# A nanobody against guanylate kinase

The surface this binder covers is a patchwork of helix, strand and loop, with hydrophobic side chains lying among polar and charged ones. It belongs to guanylate kinase from Spirochaetota, and the binder is a nanobody with three variable loops, CDR1 to CDR3.

Target sequence: MNQRNIIIISAPSGTGKSSIIQLLLKSNPGFAFSISTTTRSPRPGEKEGKDYYFVSEEEFKGMIDRDEFVEWAQVHGNYYGTTRREVKRILSQNLMCLLDIDVQGAVNILKIYPDAKAVFILPPSLSELKKRLLKRGDTSLDQIELRLENAKKELAYISYYHYFVVNDDLGKAVHMIQTHIHEN

Starting binder: QVQLQESGGGLVQAGGSLRLSCAASGTIFSISLMGWYRQAPGKERELVASIISNGFLIYADSVKGRFTISRDNAKNTVYLQMNSLKPEDTAVYYCAVKARSSLRGLRIYLYWGQGTQVTVSS

A model of the two together, with the target as the first chain:
């Protein structure tokens, strides 16, 4: 298994991580995003093995006990996780495996896959992040302050990451990530 | 390989100042991060301050406004100016450098200094 093809992406909220991941996937047919396993019921139009692997809560907890996840969390009463099998499936296809993981999950994954490549996406500064959140106008002031405090906590984990990419220009940020990922 | 030389620790009275320095030497192609961490007895190692190659600065809330991190790129040296020291700043301070080295196949590694004791008496 080529762990050099596992790519961990972390970023503070509001830095544009989702846009970067979308453009990476669109621009690079050799990249795949891992399919999550969830206890949530499928919504209309969702497909098993495409959108999610849907399992019961009992099965999910059994998978935890059998150490089948590289990471998992509970979100709004439902469980979500990334399985070791899903990572292996993607790597067996000679694809780059993109993992969108928070900093605590990244630390745990690096223990499992020490050769994985960890990318941390940064705003230009914390003050610029605050300005961007205020300009959106779709988030309360209390939520903006919470996001900034969470960003500060996440920055304490930067020593675990290999590559640091400032998202000031989306296309340049994606290009820099591609360059770092192909360095060996 | 990359070698880190730390200096500047010691015993100081509360309210005093110390300046830590850490020079990185060896076969260094690039440095992506330089920083200071500390570990007090019975506690986990924690970030004090870091500077990323693009100039991004990070400070722990407990030291913000009192400590200043800086680097001299020509010397591959990072400094920590510690002012208004408090007894709770007492810890072993570790330099951390994330760098590419030719001896490691140009992969990025995190290098640690051996640590320097800072003791702040009341």
């Amino acid at each position: 298994m080529n762990q050099r093809n596992i790519i961990i992406i972390s970023a503070p909220s509001g830095t544009g991580k989702s846009s970067i991941i979308q453009l990476l996937l669109k621009s690079n047919p050799g990249f795949a995003f891992s399919i999550s396993t969830t206890t949530r019921s499928p919504r209309p139009g969702e497909k098993e093995g495409k959108d999610y692997y849907f399992v019961s809560e009992e099965e999910f907890k059994g998978m935890i006990d059998r150490d089948e996840f590289v990471e998992w969390a509970q979100v709004h009463g439902n469980y979500y996780g990334t399985t070791r099998r899903e990572v292996k499936r993607i790597l067996s296809q000679n694809l780059m495996c993109l993992l969108d993981i928070d900093v605590q999950g990244a630390v745990n994954i690096l223990k499992i896959y020490p050769d994985a490549k960890a990318v941390f996406i940064l705003p230009p500064s914390l003050s610029e992040l605050k300005k961007r959140l205020l300009k959106r106008g779709d988030t309360s002031l209390d939520q903006i302050e919470l996001r900034l405090e969470n960003a500060k906590k996440e920055l304490a984990y930067i020593s675990y990451y290999h590559y640091f990419v400032v998202n000031d220009d989306l296309g340049k940020a994606v290009h820099m990530i591609q360059t770092h990922i192909h360095e060996n | 390989q990359v070698q880190l030389q730390e200096s500047g620790g010691g015993l100081v009275q509360a309210g005093g100042s110390l300046r830590l320095s850490c020079a990185a030497s060896g076969t260094i192609f690039s440095i992506s991060l330089m920083g200071w961490y500390r570990q007090a007895p019975g506690k986990e190692r924690e970030l004090v301050a870091s500077i990323i190659s693009n100039g991004f600065l990070i400070y722990a809330d407990s030291v913000k406004g009192r400590f200043t991190i800086s680097r001299d790129n020509a010397k591959n040296t990072v400094y920590l100016q510690m002012n208004s020291l408090k007894p709770e700043d007492t810890a072993v301070y570790y330099c951390a450098v994330k760098a590419r080295s030719s001896l490691r196949g140009l992969r990025i590694y995190l290098y640690w200094g051996q640590g320097t004791q800072v003791t702040v008496s009341s």

All structures here are modeled, so every effect on binding is a prediction rather than a measurement. Numbering is sequential along each chain and follows no antibody scheme. Each variant carries substitutions in the binder and is compared with the working design, the best one so far.

## The CDR2 and CDR3 loops

Q: Do I52->L and F56->I, both in CDR2, give the target a stronger partner than the starting design?

A: No, a weaker one is predicted. Both positions stay hydrophobic, but one changes its branching and the other loses an aromatic ring. Neither design can be placed reliably on the target, so contacts cannot explain the difference.

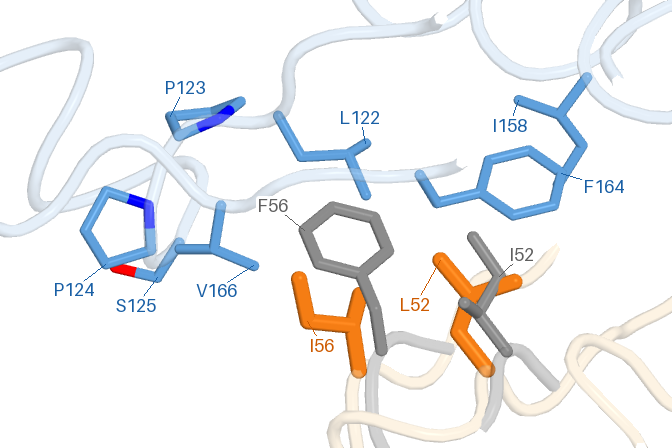
F56->I and I52->L are shown with target L122, P124, I158 and F164, with old side chains gray, new ones orange and target residues blue. These views use one predicted model apiece and draw its polar contacts as dashes; the text counts only contacts that most of the models share.

Q: In what direction, if any, does R100->P in CDR3 move binding?

A: Downward, by prediction. Proline removes a positive charge and restricts the backbone, but with no dependable binding arrangement before or after, the cause is unclear. The starting sequence remains the working design.

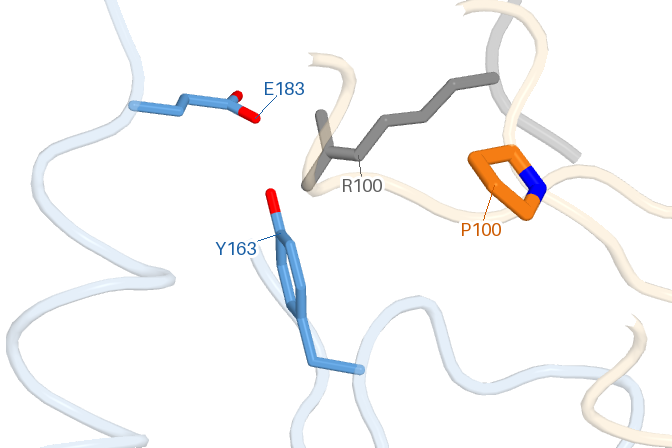
R100->P is shown with target Y163 and E183.

## CDR1 and its neighboring loops

Q: Should a variant with S32->R in CDR1 and I108->P in CDR3 bind worse than the working design?

A: No, it is predicted to bind far better, and it becomes the working design. The binder now takes up a well-defined position. Its R32 lies against target F164 and forms a salt bridge with E183, while its P108 rests on target H162 and Y163. Arginine plausibly suits a spot with both a ring and an acid, and proline may steady CDR3, but their contributions cannot be separated.

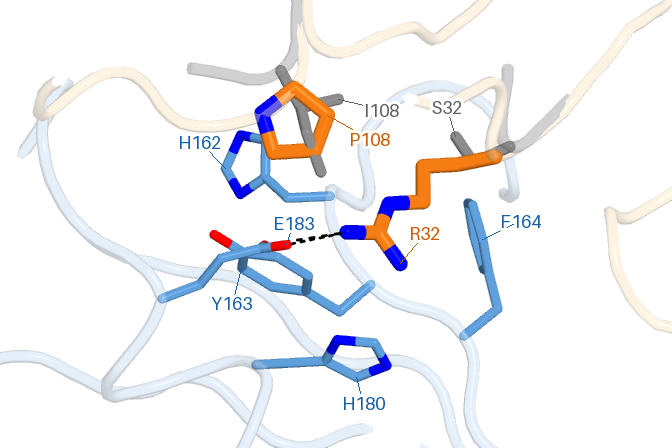
S32->R and I108->P are shown with target H162, Y163, F164 and E183.

Q: True or false: relative to the working design, L33->K in CDR1 favors binding.

A: False; it is predicted to disfavor binding strongly. Binder L33 sits against target I158 and F164, whereas the lysine variant has no clear placement. A likely reason is the cost of burying a charge against these hydrophobic side chains.

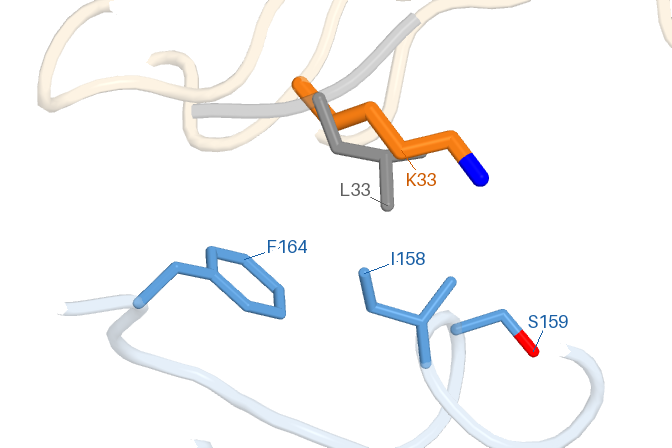
L33->K is shown with target I158, S159 and F164.

## Polar positions in CDR2 and CDR3

Q: What effect does N54->S in CDR2 have on affinity?

A: Predicted affinity increases, and S54 is carried forward. The asparagine presses against target V166, while the smaller serine only grazes it. Withdrawing a polar amide from a hydrophobic neighbor may help, although the contacts alone do not establish this.

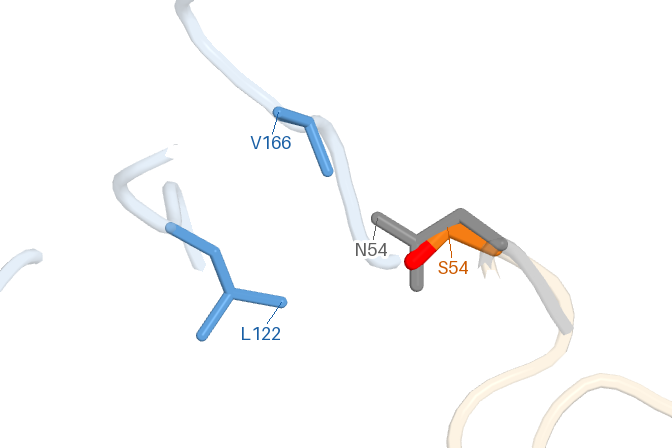
N54->S is shown with target L122 and V166.

Q: Are S53->D in CDR2 and R100->Q in CDR3 worth keeping for binding purposes?

A: Yes, modeled binding improves, and both join the working design. Binder S53 has no lasting contact, while D53 brushes target F164. Binder Q100 gives up arginine's salt bridge with target E183 and only lightly touches that residue and Y163. Elsewhere, binder K98 gains contact with target Y161, and binder D61 loses its salt bridge to target K152. This mixed exchange does not clearly explain the gain or single out either substitution.

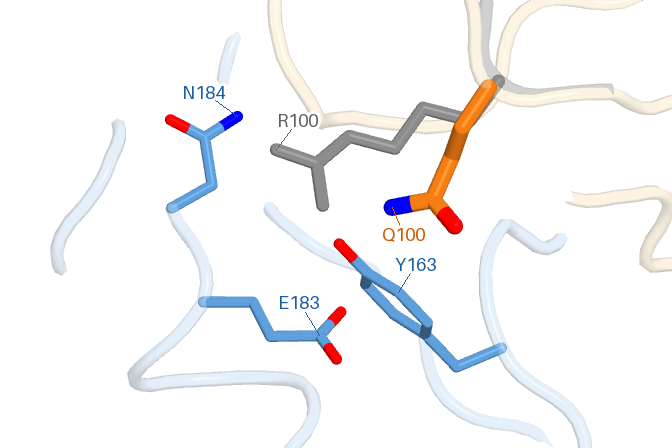
R100->Q is shown with target Y163, E183 and N184.

## Nonpolar side chains across the loops

Q: Do I58->M in CDR2 and P108->A in CDR3 give the target a stronger partner?

A: No, a much weaker one is predicted. In the working design, I58 meets target L155 and I158, and P108 meets target H162 and Y163. The variant has no trustworthy placement. Both replacements add flexibility, which may loosen the fit at two separate sites.

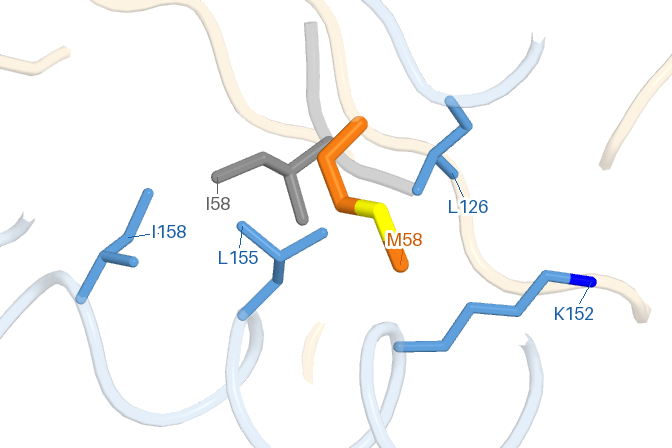
I58->M is shown with target L126, K152, L155 and I158.

Q: Which way, if any, do F56->D in CDR2 and L106->R in CDR3 move binding?

A: Sharply downward in the model. Binder F56 covers target L122, P124, S125 and L155, while binder L106 only skims target N184. With both replaced, the complex is no longer well defined. Putting a charge on the largely nonpolar patch beneath F56 seems the likelier cause, though the arginine may contribute.

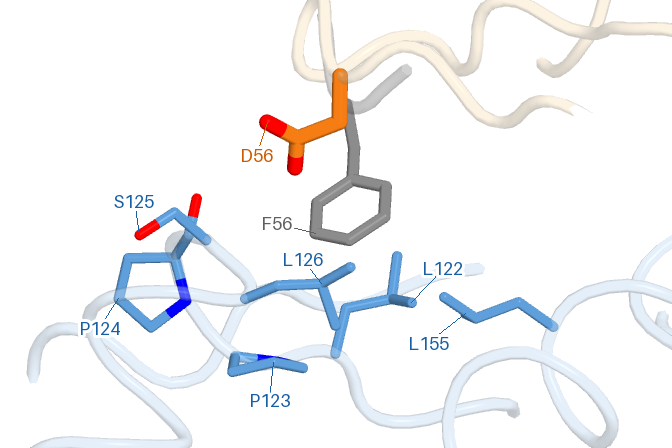
F56->D is shown with target L122, P124, S125 and L155.

Q: Should the L110->F variant, altered in CDR3, bind worse than the working design?

A: Yes, it is expected to bind far worse. Leucine and phenylalanine both lie against target S159, so the contacts do not explain the drop. The rigid, larger ring may fit the available space poorly.

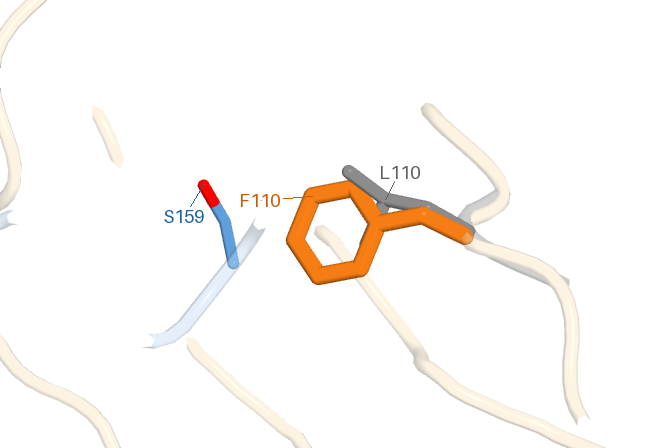
L110->F is shown with target S159.

## The surface around target I158 and F164

Q: True or false: L33->Y in CDR1 together with F56->P in CDR2 favors binding.

A: False; predicted binding falls steeply. The variant cannot be positioned reliably, leaving no counterpart to the contacts of binder L33 with target I158 and F164, or of binder F56 with the patch around target L122. Tyrosine may crowd the first site, and proline may cover too little of the second.

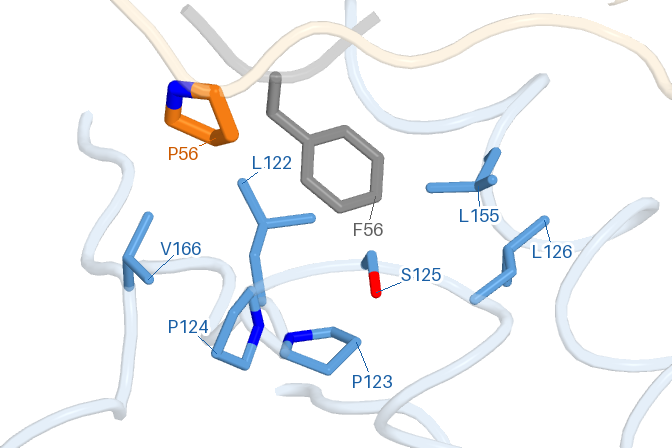
F56->P is shown with target L122, P124, S125, L155 and V166.

Q: How does I58->M alone affect affinity?

A: Computed affinity decreases. Methionine still reaches target L155 and I158, and binder D61 regains its salt bridge with target K152, so branched isoleucine may simply fit better. The decline is milder than when P108->A is also present, suggesting that the alanine adds to that pair's loss.

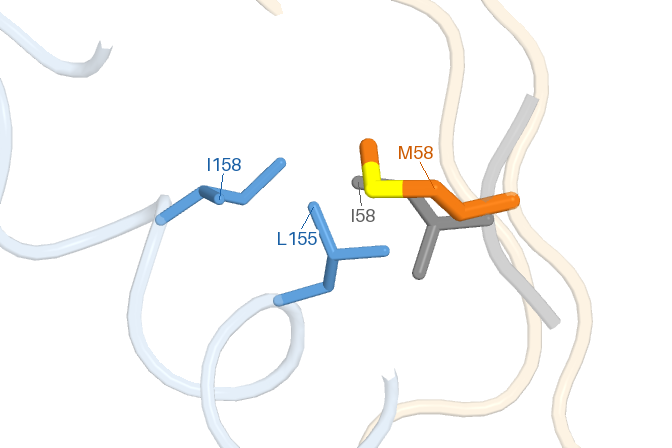
I58->M is shown with target L155 and I158.

Q: Is L33->N in CDR1 worth adopting?

A: No, modeled binding declines. Asparagine keeps leucine's contact with target F164 but loses I158. Binder Y37 also loses its hydrogen bond to target S159, and binder K98 its packing against target Y161, although binder D61 again pairs with target K152. A polar amide appears to be a poor match for this hydrophobic site.

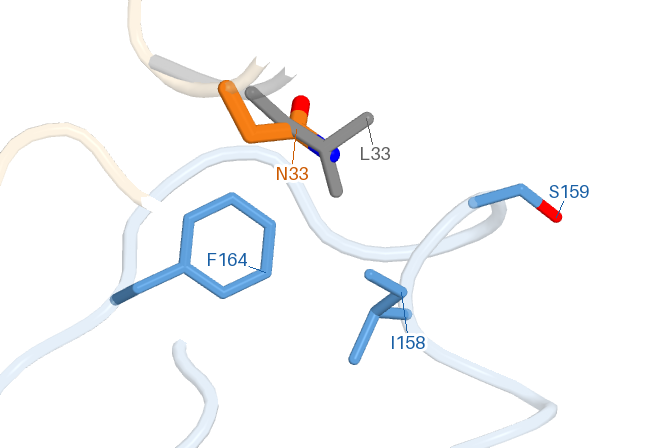
L33->N is shown with target I158, S159 and F164.

Q: Do I52->V and F56->P, both in CDR2, make the binder a stronger partner?

A: No, the prediction is a far weaker one. Valine retains isoleucine's contacts with target L122 and F164. Proline keeps target L122 and P124 but loses S125 and L155, and the return of the salt bridge from binder D61 to target K152 does not compensate. The lost contacts point toward position 56 without clearing the valine.

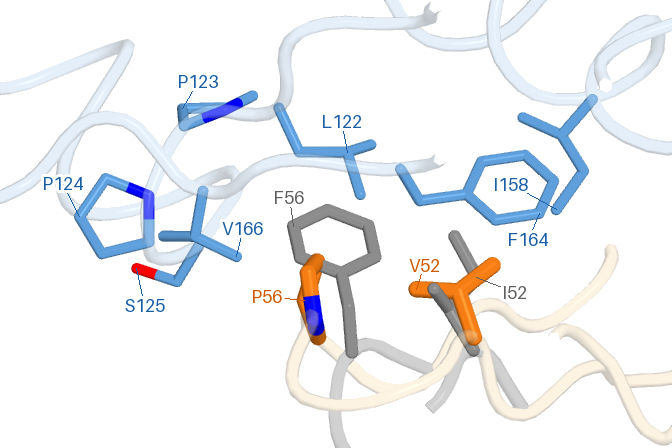
F56->P and I52->V are shown with target L122, P124, S125 and F164.

Q: With D53, S54 and Q100 now in the binder, in what direction does L33->K move binding?

A: Far downward again, by prediction. Leucine's fit against target I158 and F164 gives way to an uncertain placement of the whole binder. The intervening substitutions apparently do not make room for a charge here.

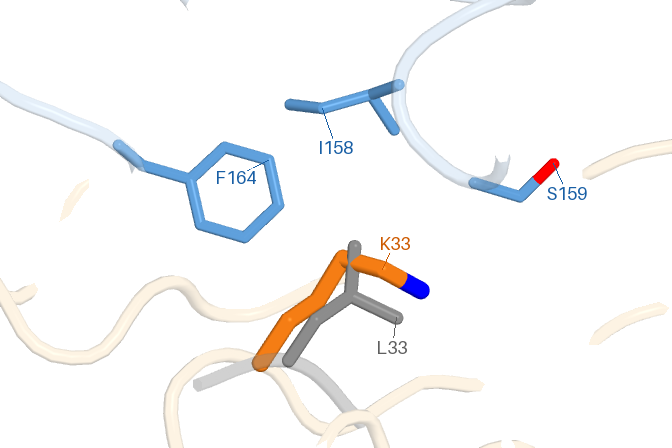
L33->K is shown with target I158, S159 and F164.

## The target loops facing CDR3 and CDR2

Q: Should a variant with R107->F and P108->S in CDR3 bind worse than the working design?

A: Yes, much worse in the model. Binder R107 hydrogen-bonds to the backbone of target P114 and A116 and leans on H162. Phenylalanine touches target D115, A116, K117 and H162, but its ring cannot make those bonds. Serine trades proline's packing against target H162 and Y163 for a hydrogen bond to the H162 backbone, and binder D61 regains target K152. The new contacts seem to be worth less than the old, though neither substitution is isolated.

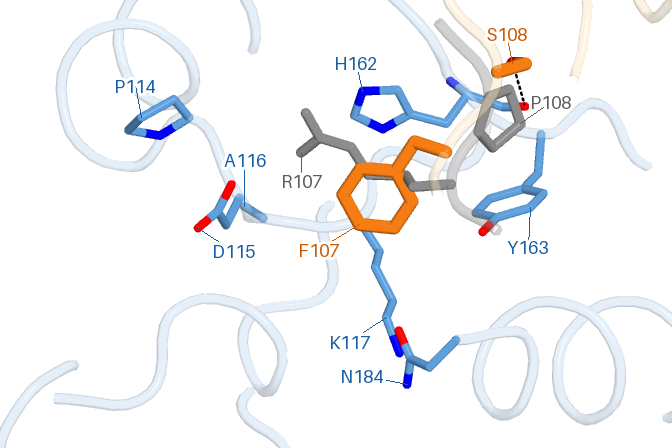
R107->F and P108->S are shown with target P114, A116, H162 and Y163.

Q: True or false: F56->T in CDR2 favors binding.

A: False; a large loss is predicted. Threonine gives up the ring's contacts with target L122, P124, S125 and L155 and just reaches V166. Binder L110 also loses contact with target S159. This single substitution suggests that a small polar side chain cannot replace the broad nonpolar face of phenylalanine.

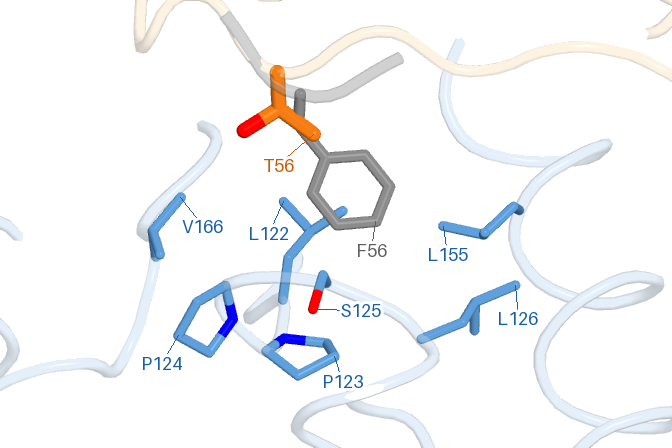
F56->T is shown with target L122, P124, S125, L155 and V166.

Q: What do F56->L in CDR2 and R107->K in CDR3 do to affinity?

A: Predicted affinity decreases greatly. Of the ring's partners, leucine keeps only target L122. Lysine preserves arginine's contacts with target P114 and H162 but loses the backbone bond to A116. Binder Q100 gains a hydrogen bond to target N184, while binder L110 leaves target S159. Conserving hydrophobicity and charge is apparently not enough when side-chain shape changes at both sites.

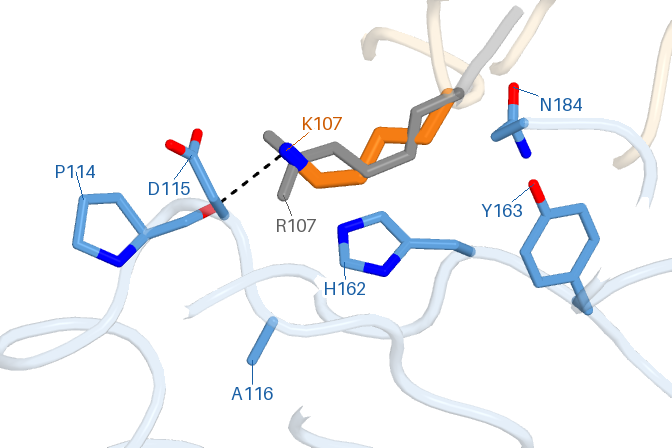
R107->K is shown with target P114, A116 and H162.

Q: Is F56->P worth keeping on its own?

A: No, computed binding declines steeply. The ring's spread across target L122, P124, S125 and L155 is gone, and no convincing arrangement replaces it. Proline offers less surface and may distort CDR2. Since it causes a large loss alone, the earlier pairs containing it say little about L33->Y or I52->V.

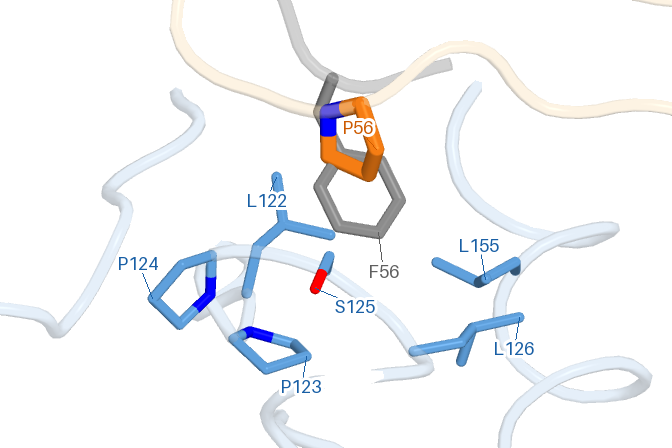
F56->P is shown with target L122, P124, S125 and L155.

## The whole interface

The best design carries S32->R, S53->D, N54->S, R100->Q and I108->P. It is predicted to bind far better than the start, with a well-defined interface.

Final binder: QVQLQESGGGLVQAGGSLRLSCAASGTIFSIRLMGWYRQAPGKERELVASIIDSGFLIYADSVKGRFTISRDNAKNTVYLQMNSLKPEDTAVYYCAVKAQSSLRGLRPYLYWGQGTQVTVSS

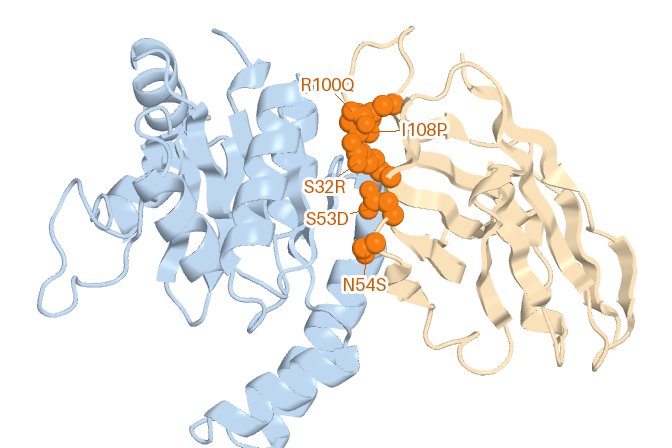
The final complex is shown with the target pale blue, the binder pale orange and the side chains that differ from the start as orange spheres.

The predictions favor a closely fitted hydrophobic center. Binder F56 supplies a broad aromatic face for target L122, P124, S125 and L155, and binder L33 an aliphatic side chain for target I158 and F164. Beside them, binder I52 meets target L122 and F164, and binder I58, preferred over methionine, meets target L155 and I158.

Around that center, the favored binder has arginine at 32 to reach target Y163, F164 and E183, and proline at 108 against target H162 and Y163. These share the credit for the largest predicted gain. Arginine at 107 donates hydrogen bonds to the target backbone at P114 and A116, though it is only ever replaced alongside another residue. Binder K98 bonds to the backbone of target S159 and Y161, and framework residues Y37 and L47 meet target S159 and A156, respectively; their importance is untested. A small serine at binder position 54 and the pair D53 and Q100 are also favored.

The predictions argue against small or polar replacements at binder position 56, charged or polar ones at 33, phenylalanine at 110, and replacing R107 and P108 together. They also caution against judging a design by a salt bridge: the one between binder D61 and target K152 disappears in an improved variant and returns in several poorer ones. On this surface, the models favor preserving the hydrophobic fit and the hydrogen bonds to the target backbone.